# Substitutions in a nanobody directed at excinuclease ABC subunit B

The target is a protein annotated as excinuclease ABC subunit B, and the chain studied here may represent only one domain of it.

Target sequence: METYEEKKNLILDMIAFSTEDGVLPKKDYDFLFVIANALDLEKGDFNNLFLLDLPKITAKTGFRRMQQFYRLAFLMHEGKILNTNESNTIHQISISMGINPDATKKVLKKIEKAPNTVITPEALQKIYKEFHD

Starting nanobody (VHH) sequence: EVQLVESGGGLVKPGGSLRLSCAASGFTFDKSVMAWFRQAPGKEREFVSAINSDGQTAYADSVKGRFTISRDNAKNSLYLQMNSLRAEDTAVYYCARSGIKILVVDEDLYDYWGQGTLVTVSS

Co-folded model of the target and the binder:
Amino acid sequence: METYEEKKNLILDMIAFSTEDGVLPKKDYDFLFVIANALDLEKGDFNNLFLLDLPKITAKTGFRRMQQFYRLAFLMHEGKILNTNESNTIHQISISMGINPDATKKVLKKIEKAPNTVITPEALQKIYKEFHD
Amino acid sequence: EVQLVESGGGLVKPGGSLRLSCAASGFTFDKSVMAWFRQAPGKEREFVSAINSDGQTAYADSVKGRFTISRDNAKNSLYLQMNSLRAEDTAVYYCARSGIKILVVDEDLYDYWGQGTLVTVSS
């Protein structure tokens, strides 16, 4: 699966997570657009996601939000070193997603130390429980 | 092929009521998200209200409690009941359609637009 398609799939999952009873509030649409811009998605491609059937979300948990943040952070770091603006953006996004700043720092440090290694769900859950329990 | 024709605009005093209608053709109305937007003179077009295929609704804060959007799928018609009208409600009101599955307020997601009907609220 190409990286651009993975970015679109992440945004689609986030649309589904943010939609309540068929309605996406304007503030959530605006936030999703900020994330899409951080992933360098074209506006037309972002808007076309709203034509698709949404994936069914069985549970809207804090850990699910952590998984979404991890996917975002991984995709933003793919093949590059983040500049100051990008680093500030990723931290602001994590706060808006309700993620503990220390958990954010730990996840980002792991990505930067091992950019070719995917964090396992078990490892990510351990980080989540460390700072959100 | 796709047509959206608004009607029901006119001149009304502040505090008055008006009902807008939008006759739709050329698409599957009952599976579409339908919306009202408005544009006051010299201003950008702004969201007013939307309704999806399941009858769920969204409203701009400026019209909540005063405006009611509804649809009649048998008549392929969209309605906007406007009560307690104010001078700032003066605008051209547009009917819009989208194939999206959920209610979103951003106008870029609406692909077909009517030509508009003028509502003037004046003492």

The site on the target combines helical residues, including Lys26, Tyr29, Asp30, Lys43, Asn47, Phe50 and Leu51, with loop segments at Thr19 to Leu24 and Leu52 to Leu54. Numbering is sequential along each chain and follows no antibody scheme. All structures and binding outcomes described here are computational predictions, not assay results.

The starting nanobody engages this site mainly through CDR3. Its Lys101 and Leu103 form backbone hydrogen bonds with the target, while its Ile100, Ile102, Val104 and Leu109 gather around target Phe50. Each candidate makes a substitution in the working design, meaning the best binder predicted so far, and is compared with it.

## p.Asp106Glu

Compared with the starting design, p.Asp106Glu in CDR3 is predicted to produce tighter binding. Aspartate rests against target Tyr29; glutamate keeps that contact and adds a salt bridge to target Lys26. The extra methylene plausibly supplies the necessary reach, and the attraction appears to outweigh the like charge of nearby target Asp30. This candidate becomes the working design.

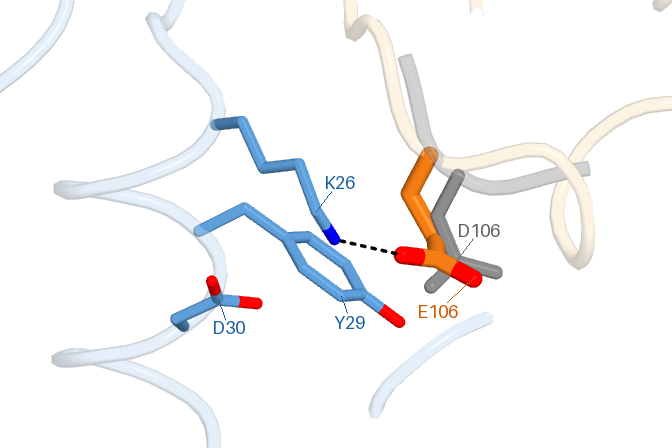
The p.Asp106Glu substitution, with the old side chain in gray, the new one in orange, and target Lys26, Tyr29 and Asp30 in blue. The close-ups each come from a single predicted structure, whose polar contacts are dashed; the text counts only contacts that most of the models share.

## p.Leu103Trp

If p.Leu103Trp were made in CDR3, binding would probably be severely compromised. Leucine lies against target Val23 while its backbone hydrogen-bonds to target Gly22 and Leu24. The variant cannot be placed reliably, so its contacts are unknown, but the indole may be too bulky for so close an approach between backbones. Leu103 stays.

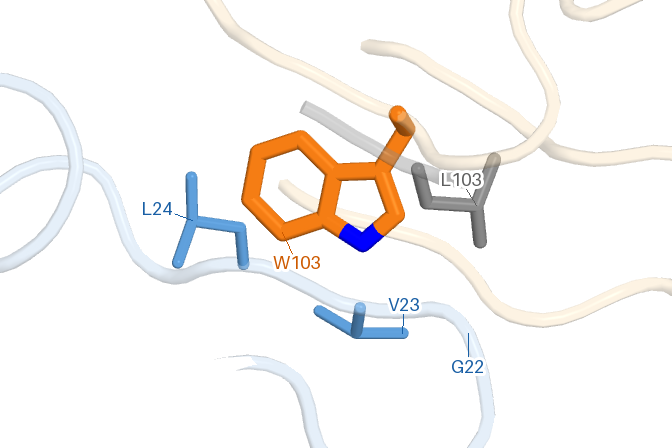
The p.Leu103Trp substitution beside target Gly22, Val23 and Leu24.

## p.Ile100Pro

With p.Ile100Pro in CDR3, the nanobody likely ranks far below the working design as a binder. Isoleucine contacts target Phe50, whereas the proline variant has no dependable bound arrangement. Proline restricts the backbone and lacks an amide hydrogen, which could distort the adjoining stretch that pairs with the target. The substitution is dropped.

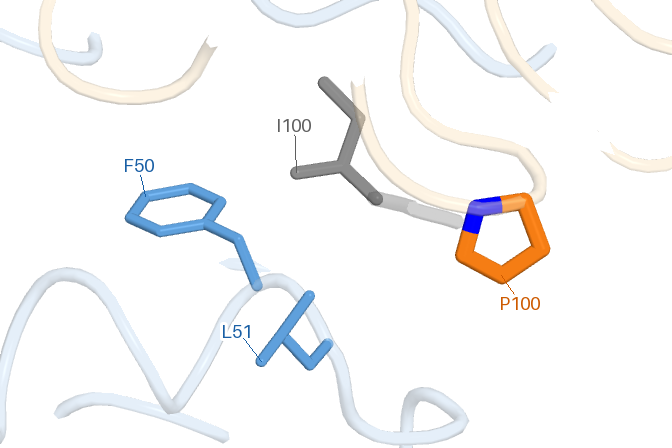
The p.Ile100Pro variant laid onto the earlier design's pose, with target Phe50 and Leu51.

## p.Leu103Gln

The p.Leu103Gln variant's affinity probably sinks far below that of the working design. No trustworthy complex emerges to show what replaces leucine's contact with target Val23. Glutamine is much smaller than tryptophan, so bulk alone is an unlikely explanation; a polar amide may be poorly accommodated against valine. Leucine is retained.

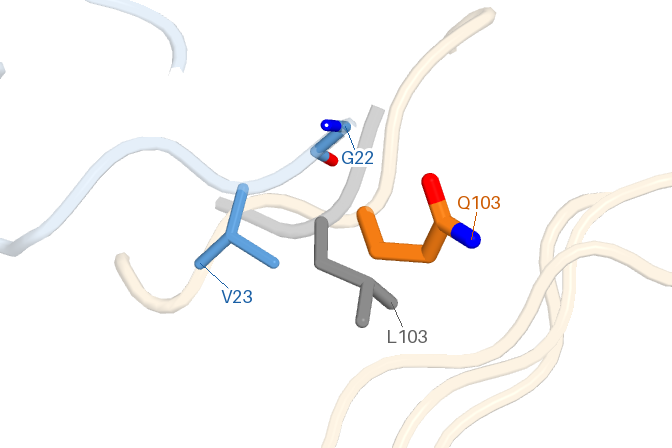
The p.Leu103Gln substitution beside target Gly22 and Val23.

## p.Ile102Arg

The p.Ile102Arg variant's predicted affinity is much lower than that of the working design. This CDR3 isoleucine nestles among target Thr19, Gly22 and Leu54, and with arginine the binding mode becomes uncertain. Burying a long, charged side chain in largely nonpolar surroundings is presumably costly. Ile102 remains.

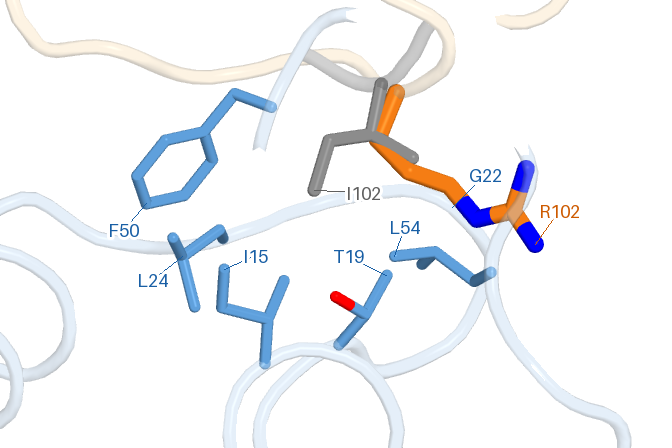
The p.Ile102Arg substitution among target Ile15, Thr19, Gly22, Leu24, Phe50 and Leu54.

## p.Lys101Arg

In CDR3, p.Lys101Arg is expected to produce binding equivalent to that of the working design. Both residues form a backbone hydrogen bond with target Phe50 and lean on target Leu51. Arginine adds a hydrogen bond to the Leu51 backbone and a salt bridge to target Asp53. These bring no evident benefit, perhaps because water competes for the same polar groups, and Lys101 is kept.

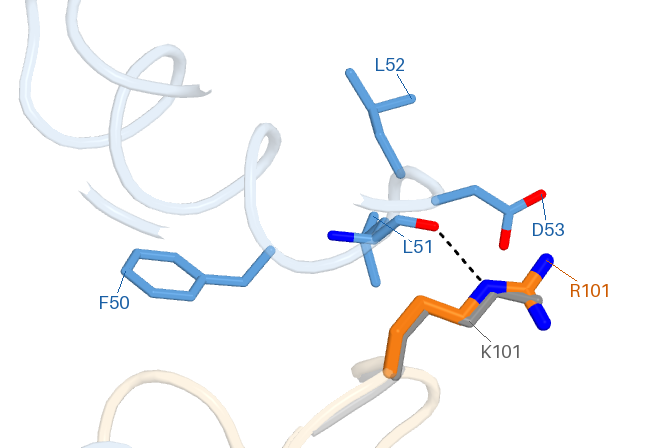
The p.Lys101Arg substitution with target Phe50, Leu51, Leu52 and Asp53.

## p.Ile100Ser

If p.Ile100Ser were made, binding would probably be essentially untouched. Serine only grazes target Phe50 and Leu51, giving up isoleucine's packing on the former, and binder Val104 loses contact with target Leu24. This tolerance suggests that side-chain packing at position 100 contributes little, and that proline's penalty has another source. The working design is unchanged.

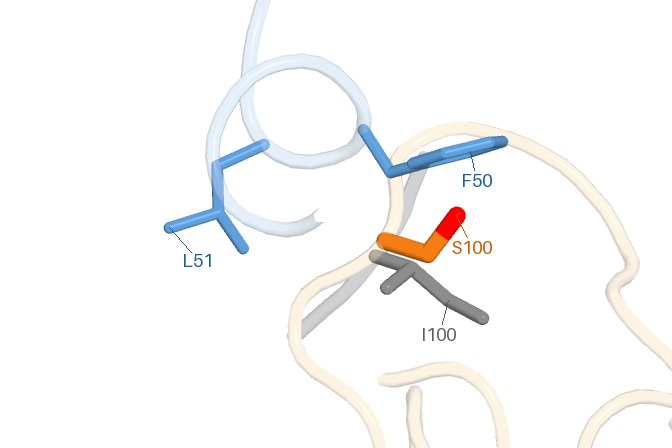
The p.Ile100Ser substitution near target Phe50 and Leu51.

## p.Leu103Tyr

With p.Leu103Tyr, the nanobody is predicted to rank far below the working design. Leucine's fit against target Val23 and the flanking backbone gives way to an unreliable placement. Together with the tryptophan result, this suggests that large aromatic rings do not suit the position. The candidate is set aside.

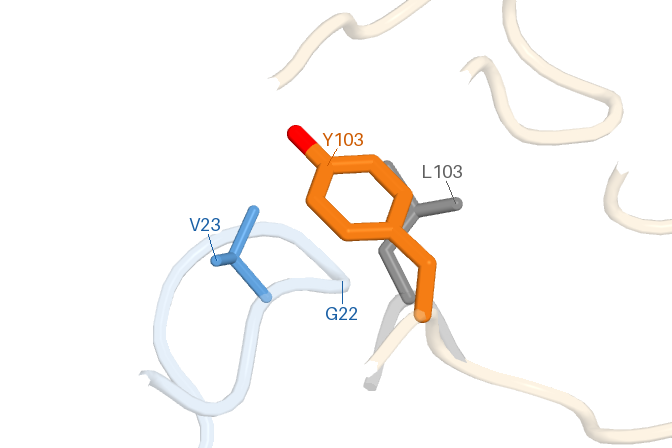
The p.Leu103Tyr substitution next to target Gly22 and Val23.

## p.Ile100Phe

The p.Ile100Phe variant's computed affinity falls far below that of the working design. Although isoleucine's neighbour, target Phe50, might seem a natural partner for another ring, no convincing complex results. Since serine is tolerated, excess bulk appears more harmful here than lost contact. Ile100 is retained.

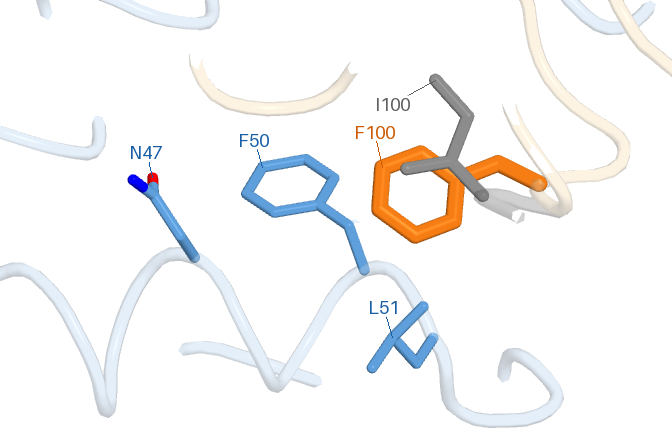
The p.Ile100Phe substitution with target Asn47, Phe50 and Leu51.

## p.Leu103Ser

The p.Leu103Ser variant's modelled affinity seems lower than that of the working design. Serine preserves the backbone hydrogen bonds to target Gly22 and Leu24 but no longer packs against Val23, and binder Val104 loses its contact with target Leu24. The penalty is milder than with glutamine or the aromatics, possibly because a small residue forfeits packing without obstructing the backbone pairing. Leucine again stays.

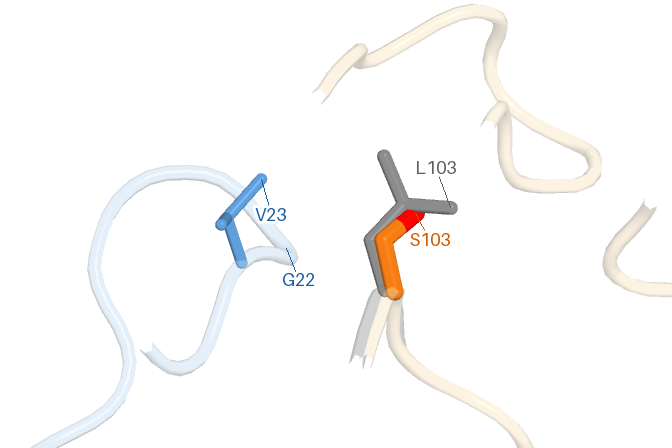
The p.Leu103Ser substitution beside target Gly22 and Val23.

## p.Ile100Val

Relative to the working design, p.Ile100Val is predicted to give equivalent binding. Valine keeps both the β-branched shape and the contact with target Phe50, so isoleucine's additional carbon seems dispensable. The substitution is not carried forward.

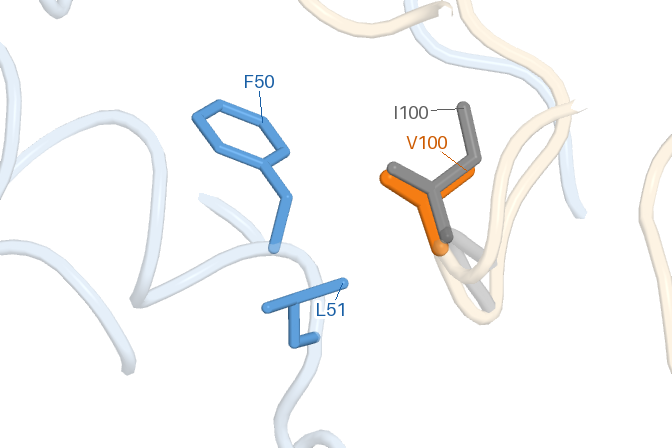
The p.Ile100Val substitution near target Phe50 and Leu51.

## p.Val105Ala

If p.Val105Ala were made in CDR3, binding would probably be greatly improved. Valine and alanine both touch target Lys26, so the contacts do not explain the gain. The smaller side chain may relieve crowding or let the loop settle more comfortably. Ala105 joins Glu106 in the working design.

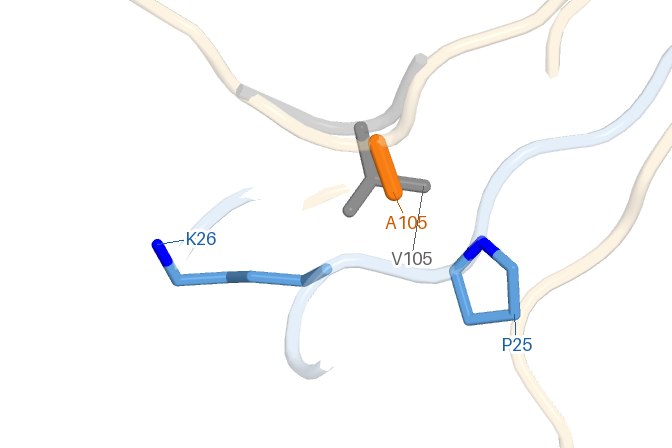
The p.Val105Ala substitution with target Pro25 and Lys26.

## p.Val104Leu

With p.Val104Leu in CDR3, the binder likely ranks below the new working design. Valine contacts target Leu24, Tyr29 and Phe50, whereas leucine misses Tyr29. Binder Leu109 also parts from Tyr29, although binder Ile102 gains contact with Leu24. The longer side chain seems to rearrange the hydrophobic cluster at the tyrosine's expense, and Val104 is kept.

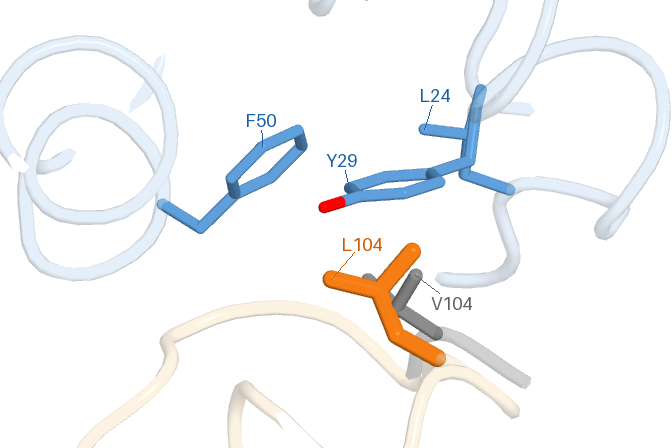
The p.Val104Leu substitution among target Leu24, Tyr29 and Phe50.

## p.Glu106Val

The p.Glu106Val variant's affinity probably stays level with that of the working design. Valine maintains packing against target Tyr29 while removing both the salt bridge to target Lys26 and the like charge near target Asp30. These effects may roughly cancel, which would also fit the poorer showing of aspartate, charged but lacking the bridge. Glu106 remains.

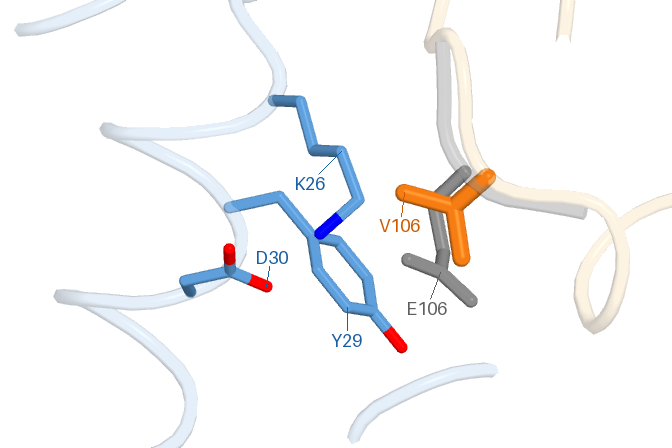
The p.Glu106Val substitution with target Lys26, Tyr29 and Asp30.

## p.Ala58Leu

In CDR2, p.Ala58Leu is predicted to produce tighter binding than the working design achieves. Both alanine and leucine contact target Val23, the residue that binder Leu103 also meets. With no new partner involved, the gain may come from fuller burial of this nonpolar side chain. Leu58 enters the working design.

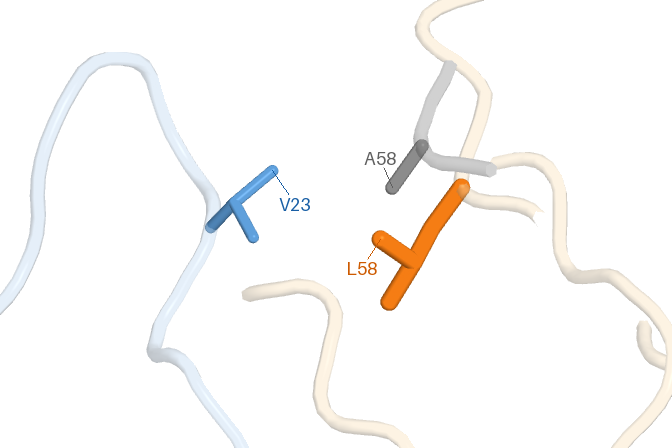
The p.Ala58Leu substitution beside target Val23.

## p.Ile100Leu

The p.Ile100Leu variant's expected affinity is lower than that of the working design. Leucine still meets target Phe50, but binder Lys101 loses its backbone hydrogen bond to that residue and its contact with target Leu52. Branching farther from the backbone may displace the neighbouring chain, an interpretation consistent with the tolerance of valine and serine and the larger penalty for phenylalanine. Isoleucine is kept.

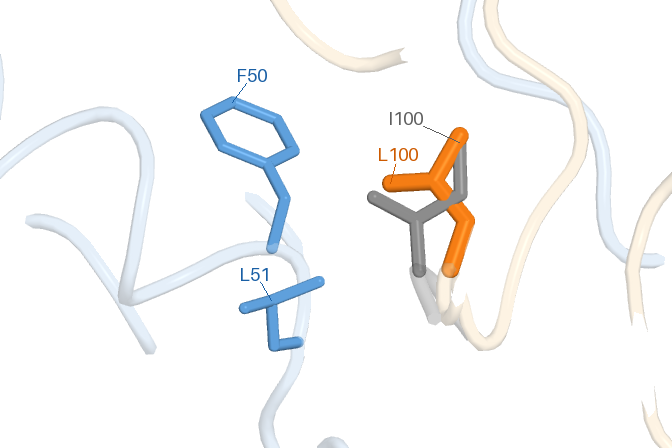
The p.Ile100Leu substitution near target Phe50 and Leu51.

## The resulting design and the target's preferences

The best design overall carries p.Ala58Leu/p.Val105Ala/p.Asp106Glu. It is predicted to bind far better than the starting nanobody, and its interface is modelled with confidence.

Final sequence: EVQLVESGGGLVKPGGSLRLSCAASGFTFDKSVMAWFRQAPGKEREFVSAINSDGQTLYADSVKGRFTISRDNAKNSLYLQMNSLRAEDTAVYYCARSGIKILVAEEDLYDYWGQGTLVTVSS

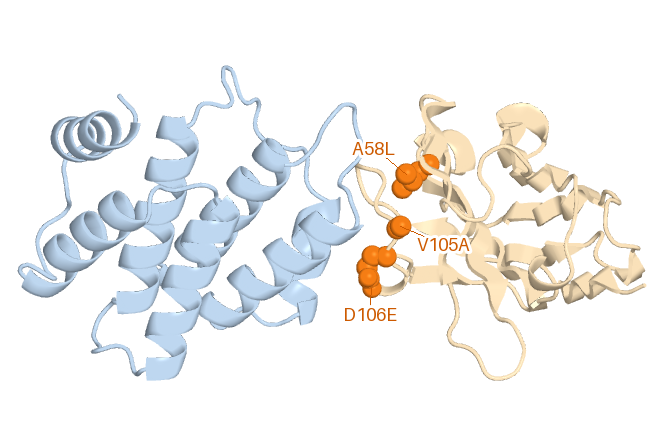
The final complex, with the target in pale blue, the binder in pale orange and the side chains that differ from the start as orange spheres.

The predictions favor a CDR3 that pairs its backbone with the target, through position 101 to Phe50 and position 103 to Gly22 and Leu24, supported by aliphatic side chains of closely matched size. Among the residues compared, the binder does best with Ile102 and Val104 against target Leu24 and Phe50, Leu103 and Leu58 against target Val23, and a small alanine at 105.

Other binder positions allow more latitude: lysine or arginine at 101, glutamate or valine at 106, and isoleucine, valine or serine at 100. Binder Gln56 hydrogen-bonds to the backbone of target Asp21, binder Asp108 forms a salt bridge with target Lys43, and binder Leu109 lies against target Tyr29, Asn47 and Phe50, although no candidate tests their importance.

The predictions weigh most heavily against large aromatics at 100 or 103, proline at 100, arginine at 102 and glutamine at 103, and less heavily against serine at 103 and leucine at 100 or 104. Overall, they favor a snug nonpolar fit that leaves the backbone hydrogen bonds undisturbed.